# Stepwise substitutions in a minibinder against a cell division protein

The target was a cell division protein, or possibly one domain of it.

Target sequence: MALIHLETFIQAPAARCFDLSLNVDAHSQSLSKSHERPVAGVTSGMMKLGDTVTWEATHFGIRQHLTSEITVYKRPTRFTDEMVKGAFHEIKHSHEFVPQSEGTLMIDEFRFRAPLGVLGRLAEMLFLTQYMKKQLLIRNAYLKQTAEAEEVRAI

Starting minibinder: NRMKRINAAKARYSLRVLARVTRRVFSSGKLTPEGERILRREFRRFREALEVLLEKATNPDATDEEVDDARKEAGMRAMRAAIAQDKNT

Predicted starting complex, target first:
Amino acid sequence: MALIHLETFIQAPAARCFDLSLNVDAHSQSLSKSHERPVAGVTSGMMKLGDTVTWEATHFGIRQHLTSEITVYKRPTRFTDEMVKGAFHEIKHSHEFVPQSEGTLMIDEFRFRAPLGVLGRLAEMLFLTQYMKKQLLIRNAYLKQTAEAEEVRAI
Amino acid sequence: NRMKRINAAKARYSLRVLARVTRRVFSSGKLTPEGERILRREFRRFREALEVLLEKATNPDATDEEVDDARKEAGMRAMRAAIAQDKNT
């Protein structure tokens, strides 16, 4: 089991950060360079409790599908998504939004277990945690930039 | 240096594990010809990446970046080999 913990300060209200994090269109834009796109379930707009989305992406030179479900939903403070189908043994991603005096502290706890027996455990040891952390940082930078730009526009 | 010793240990351990998995998988008698071809390719590429990592991690002239790049490549090859095994066994 691998754990990634990230904290990102975003100069925007917690509800905006929460809603943007559940926006399928924003997620697609945040990782567009990996060709990640929604192909089933909620393919545009906002996810809510029990909603699923199937992502198609190319990772490691292999086209893959990953289906996630929203399993915890407490707007605007936290939500959790969990993989229900995909190459990993387990993925659980908890999101928390803590109001601050000048913005929101967004906290990610990303738990995963590498797929597929002993070779998967070698991948985790050698590479996979850093790869996943990089993808999360890219996503979080996009969300920060977008949420903060919307705040300025909203006067 | 300490990081090189850790990466050399990771490479040696991974080579032992891959050798064991290779023997188990190819002695099973359950592979299709295409599955066997794919697995032999992916396991070979993984082994080659591990050998590069071991070479860099035991080379006093290799930079930390070269060792790190070799580790990342070996990890990617491990993931591809794991996926190939799942799809073809």
């Amino acid at each position: 089991m691998a754990l990634i913990h990230l904290e990102t300060f975003i100069q925007a209200p917690a509800a905006r950060c929460f809603d943007l994090s559940l926006n399928v269109d924003a997620h697609s834009q945040s990782l567009s360079k990996s060709h990640e796109r929604p192909v089933a379930g909620v393919t545009s707009g906002m996810m809510k409790l029990g909603d699923t989305v199937t992502w198609e992406a190319t990772h490691f030179g292999i086209r893959q599908h990953l289906t996630s479900e929203i399993t915890v939903y407490k707007r605007p403070t936290r939500f959790t998504d969990e993989m229900v189908k995909g190459a990993f043994h387990e993925i659980k991603h908890s999101h928390e939004f803590v109001p601050q005096s000048e913005g929101t502290l967004m906290i990610d706890e990303f738990r995963f277990r590498a797929p597929l027996g002993v070779l998967g455990r070698l991948a985790e040891m050698l590479f996979l945690t850093q790869y996943m952390k990089k993808q999360l940082l890219i996503r979080n930078a996009y969300l920060k930039q977008t949420a903060e730009a919307e705040e300025v526009r909203a006067i | 240096n300490r990081m090189k010793r850790i990466n050399a240990a990771k490479a040696r351990y991974s080579l032992r594990v891959l050798a064991r998995v290779t023997r188990r998988v190819f002695s099973s008698g359950k592979l299709t010809p295409e599955g066997e071809r794919i697995l032999r390719r992916e396991f070979r590429r993984f082994r080659e990446a591990l050998e590069v990592l071991l070479e860099k991690a035991t080379n006093p002239d290799a930079t930390d970046e070269e060792v790190d790049d070799a580790r990342k490549e070996a990890g990617m090859r491990a993931m591809r080999a794991a996926i190939a095994q799942d799809k073809n066994t």

All structures and binding outcomes here are computer predictions, with designs ranked by a model's score for the interface rather than by experiment.

## Step 1: Ala78→Arg and Met79→Val

Ala78→Arg with Met79→Val was predicted to bind far more weakly than the starting design. In the binder's third helix, Ala78 had sat against target Leu122 and Ala123, and Met79 had reached target Phe60, Pro115 and Ala123. The variant could not be placed reliably. A long, charged arginine probably suited that close, nonpolar spot poorly, though the shorter valine may have contributed.

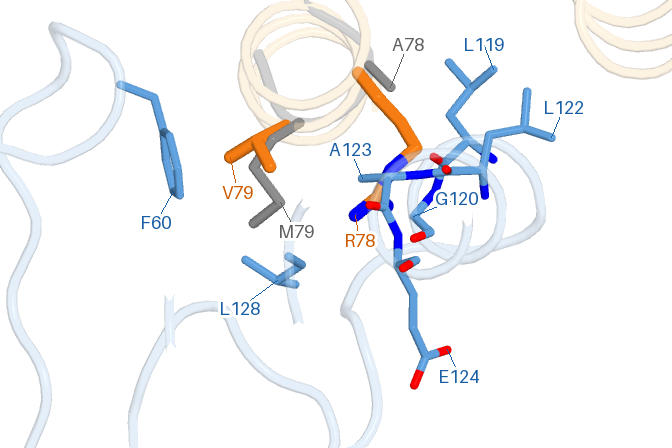
Ala78→Arg and Met79→Val laid onto the earlier pose near target Phe60, Leu122 and Ala123, with old side chains gray, new ones orange and target residues blue. These views use one predicted model apiece and draw its polar contacts as dashes; a bond that most other predictions lack is treated as absent in the text.

## Step 2: Ser14→His and Leu18→Val

Ser14→His and Leu18→Val, both in the first helix, ranked lower than the starting design. Ser14 had rested on target Leu122, while Leu18 had only grazed target Leu119. With no dependable pose for the variant, crowding by histidine and lost reach from valine were both possible causes.

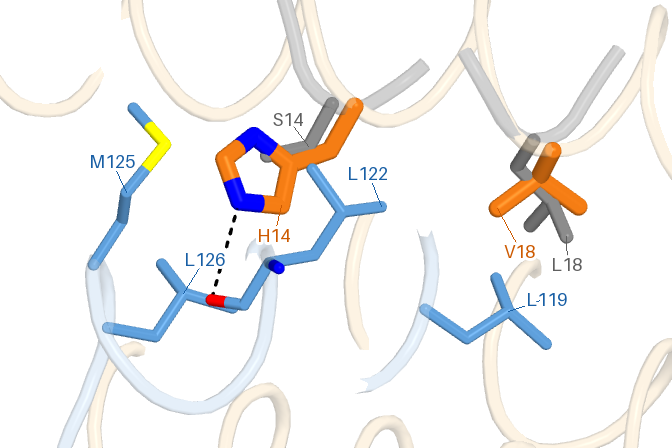
Ser14→His and Leu18→Val beside target Leu119, Leu122, Met125 and Leu126.

## Step 3: Ser14→Tyr and Gly75→Val

With Ser14→Tyr and Gly75→Val, predicted affinity fell sharply. Gly75, in the third helix, had lain just within reach of target Ala123, Leu126 and Phe127. The model found no convincing arrangement for the complex. Both substitutions added bulk where a very small residue had faced the target, so either might have held the surfaces apart.

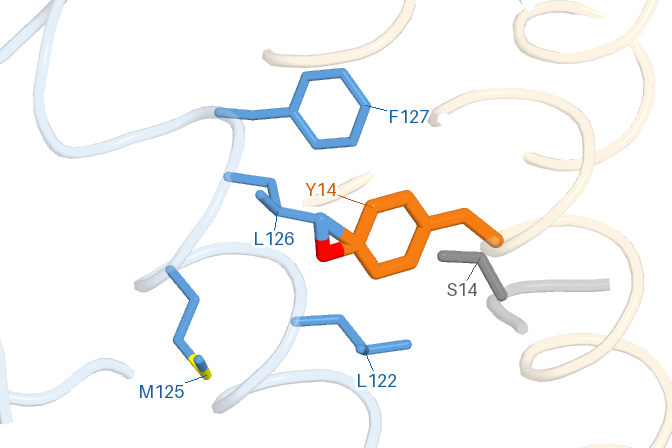
Ser14→Tyr near target Leu122, Met125, Leu126 and Phe127.

## Step 4: Lys4→Arg and Gln85→Lys

Lys4→Arg with Gln85→Lys left predicted binding essentially unchanged. Position 4 made no lasting target contact with either side chain. In the third helix, Lys85 leaned on target Leu119 more fully than glutamine had, and binder Lys10 gained a hydrogen bond to the backbone of target Met125. These additions brought no net advantage, and the starting design remained the current lead.

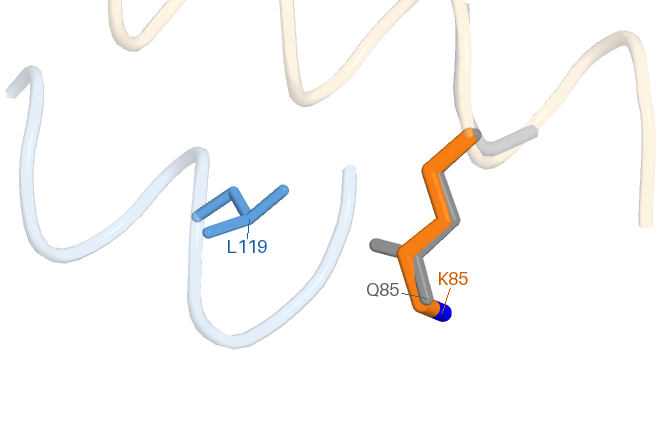
Gln85→Lys beside target Leu119, with the old binder laid onto the new pose.

## Step 5: Met79→Arg and Arg80→His

Met79→Arg and Arg80→His together ranked about level with the current lead. Arg79 kept target Phe60 but gave up Pro115 and Ala123. Arg80 had hydrogen-bonded to the backbone of target Phe60 and lain against Ile62, whereas histidine merely brushed Ile62. Binder Ile83 lost Ile62 too. The thinner contacts did not explain the level result, and the pair was not kept.

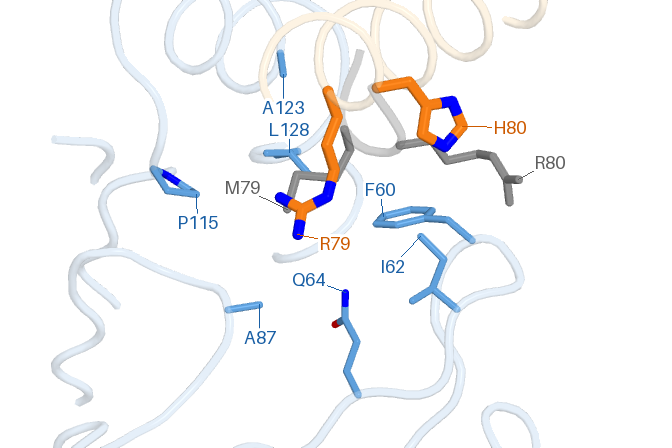
Met79→Arg and Arg80→His near target Phe60, Ile62, Pro115 and Ala123.

## Step 6: Val17→Leu, Asn59→Asp and Lys72→Gln

The combination of Val17→Leu, Asn59→Asp and Lys72→Gln was favored by the calculation and became the current lead. Leu17, in the first helix, retained valine's contacts with target Val118 and Leu122. Loop position 59 stayed off the interface, and Gln72, in the third helix, touched target Phe127 more lightly than lysine had.

Elsewhere, binder Val21 picked up target Val118, binder Phe46 picked up Leu119, and binder Met79 picked up Phe88. This suggested snugger hydrophobic seating, though no single substitution could be credited.

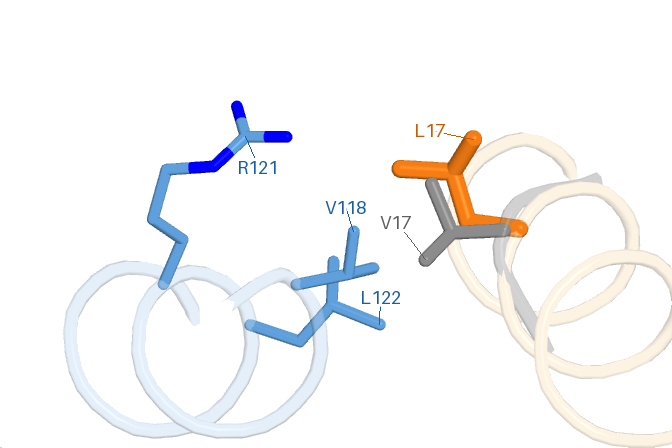
Val17→Leu beside target Val118, Arg121 and Leu122.

## Step 7: Leu18→Phe and Arg45→Gly

Leu18→Phe with Arg45→Gly was predicted to bind more tightly, and both were carried forward. The phenyl ring settled onto target Leu119, which leucine had scarcely reached, although binder Leu17 slipped off target Leu122. Position 45, in the second helix, had no stable contact before or after. Better coverage of Leu119 was a plausible explanation, consistent with the lower rank of the Val18 variant, but neither change at 18 was tested alone.

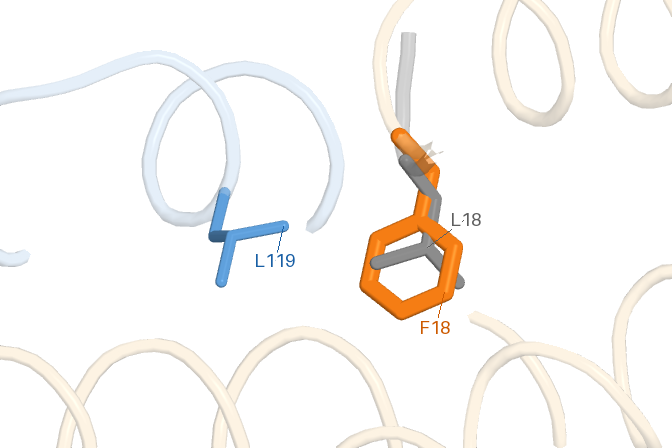
Leu18→Phe next to target Leu119.

## Step 8: Ser14→Leu and Gln72→Tyr

Ser14→Leu and Gln72→Tyr gave a design inferior to the current lead by the score. Tyr72 made fuller contact with target Phe127, and binder Ala78 gained target Leu122. Leu14, however, moved from Leu122 to target Met125 and Leu126, while binder Lys10 lost both of those and binder Tyr13 lost Leu122. The larger residue at 14 appeared to displace its own neighbors.

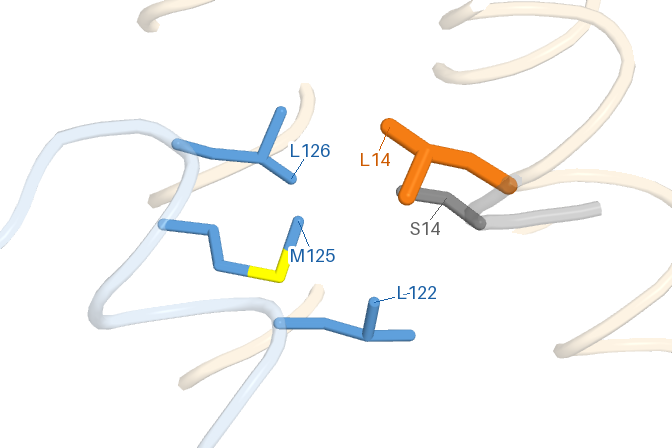
Ser14→Leu among target Leu122, Met125 and Leu126.

## Step 9: Met76→Lys and Ile83→Tyr

Met76→Lys with Ile83→Tyr was strongly disfavored. In the third helix, Met76 had bridged target Phe60 and Phe127, and Ile83 had nestled against target Phe60, Ile62 and Ala87. No trustworthy pose emerged. A charge between two aromatic rings could have been costly, as could a bulky tyrosine in the space isoleucine had filled.

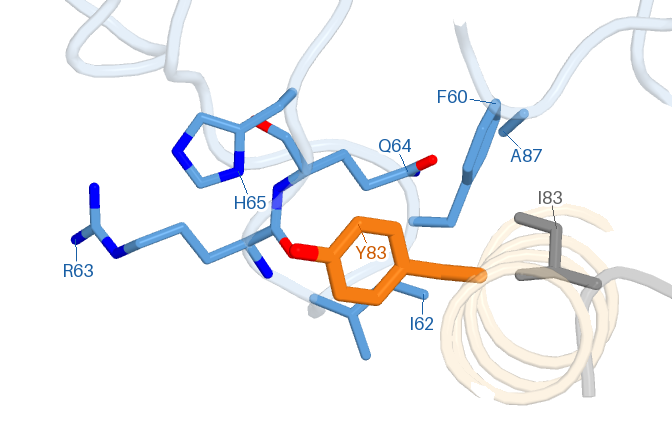
Ile83→Tyr laid onto the earlier pose near target Phe60, Ile62 and Ala87.

## Step 10: Leu53→Val and Arg71→Glu

Predicted affinity dropped steeply with Leu53→Val and Arg71→Glu. Arg71, in the third helix, had lain along target Leu126 and hydrogen-bonded to its backbone. Glutamate, unable to donate that bond, only skimmed Leu126 and Phe127. In the second helix, Val53 lost leucine's marginal contact with Leu126. Binder Tyr13 and Ile83 also let go of target Leu122 and Phe60, respectively. Both substitutions withdrew from Leu126, which may have loosened the wider interface.

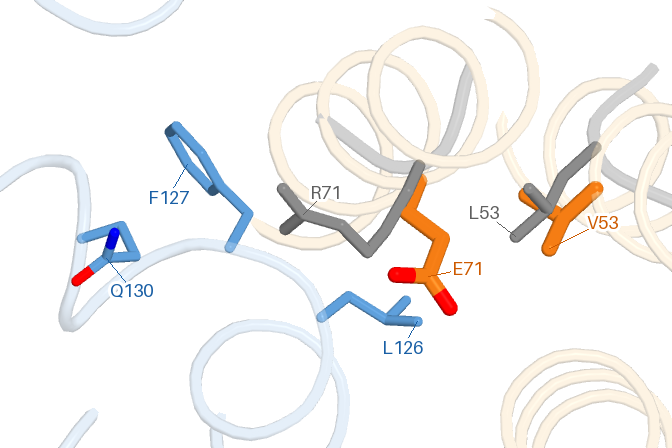
Arg71→Glu and Leu53→Val near target Leu126, Phe127 and Gln130.

## Step 11: Phe46→Ile and Gln85→Asn

Phe46→Ile with Gln85→Asn ranked far below the current lead. From the second helix, Phe46 had spanned target Leu119 and Leu122, and Gln85 had by then been resting on Leu119. The variant's pose was uncertain. Both replacements were smaller and may have left Leu119 poorly covered, though their effects could not be separated.

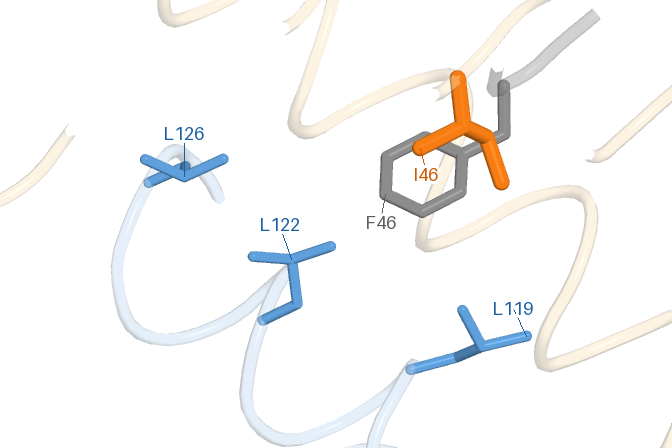
Phe46→Ile near target Leu119, Leu122 and Leu126.

## Step 12: Leu54→Ser and Lys87→Trp

Leu54→Ser and Lys87→Trp raised predicted affinity, making this variant the current lead. Position 54, in the second helix, stayed clear of the target. Near the end of the third helix, binder Trp87 made glancing contact with target Ala87, where lysine had made no steady contact, and binder Ala78 came to rest on target Leu122. These small nonpolar additions did not clearly account for the gain.

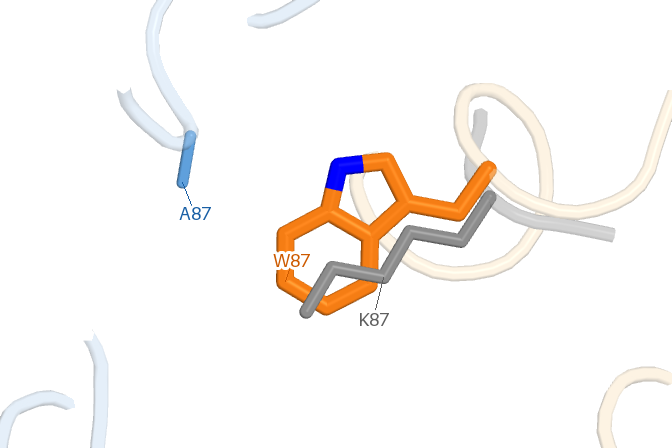
Binder Lys87→Trp beside target Ala87.

## Step 13: Glu48→Asp and Leu53→Phe

Glu48→Asp with Leu53→Phe, both in the second helix, was superior by the score and was carried forward. Position 48 never engaged the target. Phe53 lay against target Leu126, which leucine had only approached, and binder Leu17 regained target Leu122. The ring probably filled a hydrophobic gap, in keeping with valine's loss of contact at the same position, although the substitution was not isolated.

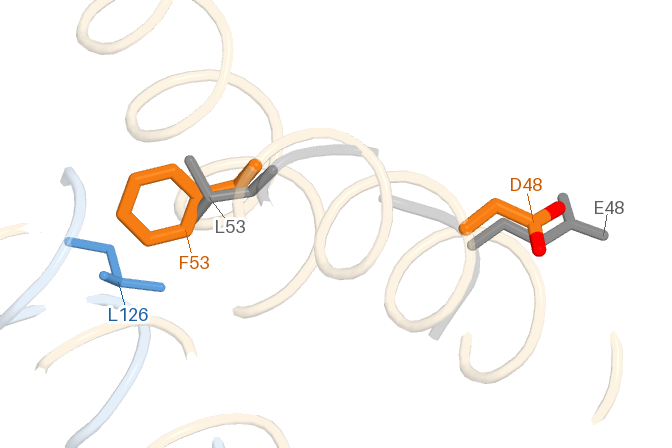
Leu53→Phe and Glu48→Asp, shown with target Leu126.

## Step 14: Asn1→Ser and Arg23→Glu

Asn1→Ser and Arg23→Glu made no appreciable difference to the ranking and were not retained. Neither the amino terminus nor position 23 in the first helix held a target contact, before or after, which presumably explained why even a charge reversal was tolerated.

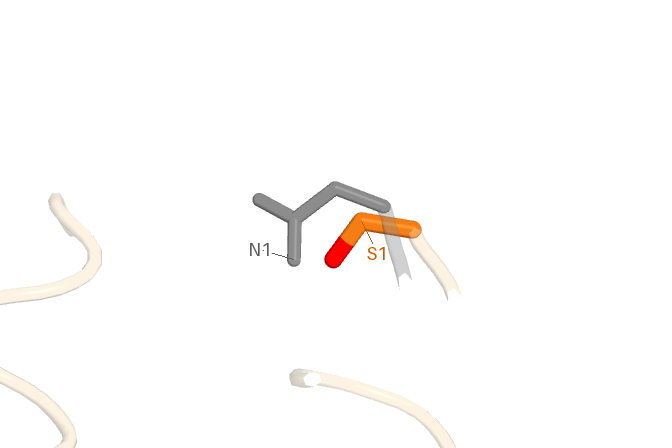
Asn1→Ser, with no target residue close enough to be drawn.

## Step 15: Ser14→His and Asp68→Glu

Ser14→His, now paired with Asp68→Glu, was predicted to bind much more weakly than the current lead. His14 kept target Leu122, Glu68 in the third helix just reached target Gln130, and binder Ala81 gained target Leu119. Yet binder Lys10 lost target Met125 and Leu126, and binder Tyr13 lost Leu122. The same losses had accompanied Leu14, strengthening the inference that this position had little spare room.

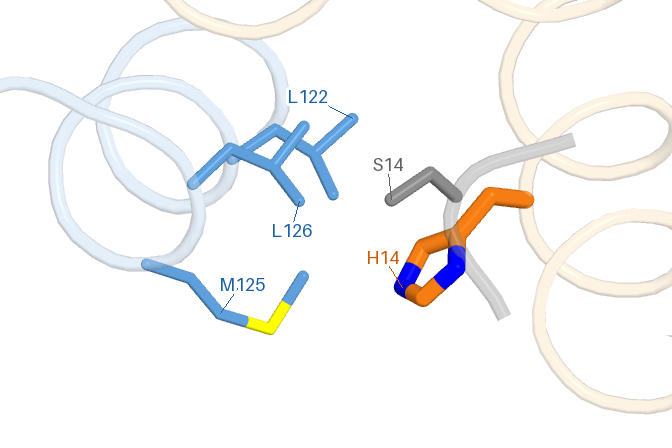
Ser14→His against target Leu122, Met125 and Leu126.

## Step 16: Met79→Phe and Arg80→Ala

The calculation heavily disfavored Met79→Phe with Arg80→Ala. Methionine had threaded among target Phe60, Phe88, Ala114, Pro115, Ala123 and Leu128, and the stiffer ring kept only Phe88, Pro115 and Leu128. Ala80 lost the backbone hydrogen bond and packing at Phe60 and hardly reached target Ile62. Binder Lys10 and Ala82 lost target Leu126 and Pro115, respectively, while binder Gln72 gained Phe127. Releasing Phe60 from both positions may have mattered, since the level-ranking Arg79 and His80 pair had still touched it.

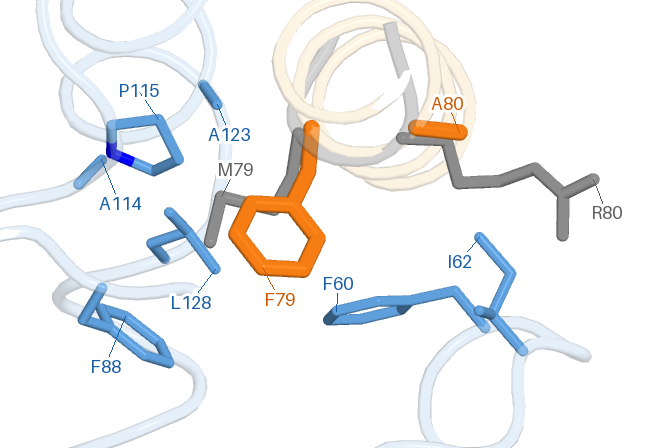
Met79→Phe and Arg80→Ala among target Phe60, Ile62, Phe88, Pro115 and Leu128.

## Step 17: Arg71→Met and Arg80→Asn

Arg71→Met with Arg80→Asn brought a large fall in predicted affinity. Met71 still lay on target Leu126 but could not reproduce arginine's hydrogen bonds to that residue's backbone and to target Gln130. Asn80 kept target Ile62 but lost Phe60, backbone bond included. Binder Lys10, Met79 and Ala82 also shed contacts, though Gln72 gained target Phe127. Nonpolar contact alone apparently could not replace the polar anchors, but the cost of each substitution remained unresolved.

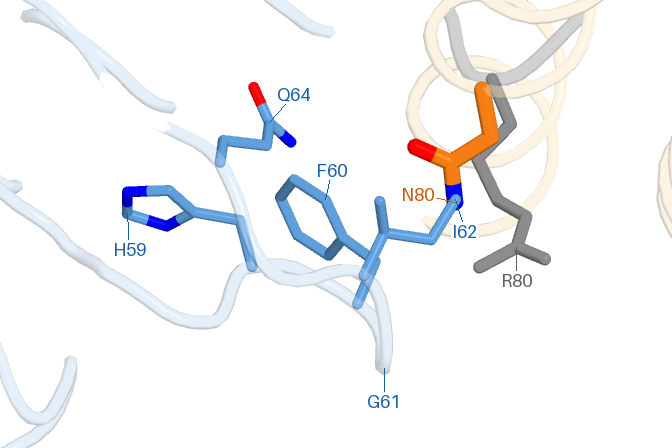
Arg80→Asn near target Phe60, Gly61 and Ile62.

## The final design

The lead from step 13 was the best overall, and it was predicted to bind far more tightly than the start, with a confidently modeled interface. It carried Val17→Leu, Leu18→Phe, Arg45→Gly, Glu48→Asp, Leu53→Phe, Leu54→Ser, Asn59→Asp, Lys72→Gln and Lys87→Trp.

Final sequence: NRMKRINAAKARYSLRLFARVTRRVFSSGKLTPEGERILRREFRGFRDALEVFSEKATDPDATDEEVDDARQEAGMRAMRAAIAQDWNT

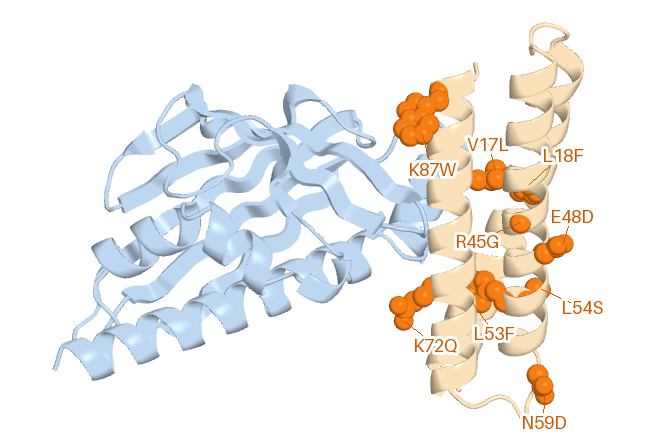
The whole final complex, with the target pale blue, the binder pale orange and side chains that differ from the start as orange spheres.

## What the predictions favor against this target

The predictions favored broad hydrophobic coverage of the target helix bearing Val118, Leu119, Leu122, Met125 and Leu126. Binder Leu17, Val21, Phe43 and Phe46 supplied much of it, helped by Tyr13 and Lys10. Phenylalanines at 18 and 53, extending toward target Leu119 and Leu126, each arrived in a step that ranked higher. Small residues were preferred at binder positions 14, 75 and 78, most consistently at 14, where every variant with a larger side chain ranked lower.

Around target Phe60, the best design used flexible methionines at binder positions 76 and 79 and a compact isoleucine at 83. Binder Arg71 and Arg80 added hydrogen bonds to the target backbone at Leu126 and Phe60. Both variants lacking Arg71 ranked far lower, whereas the case for Arg80 was less firm, since its exchange for histidine was tolerated alongside Arg79.

Because substitutions always came in groups, these preferences remained inferences. The calculations argued against crowding the close-fitting positions, shortening the side chains around target Leu119 and Leu126, placing a charge at binder position 76 or 78, and removing the hydrogen-bond donor at 71.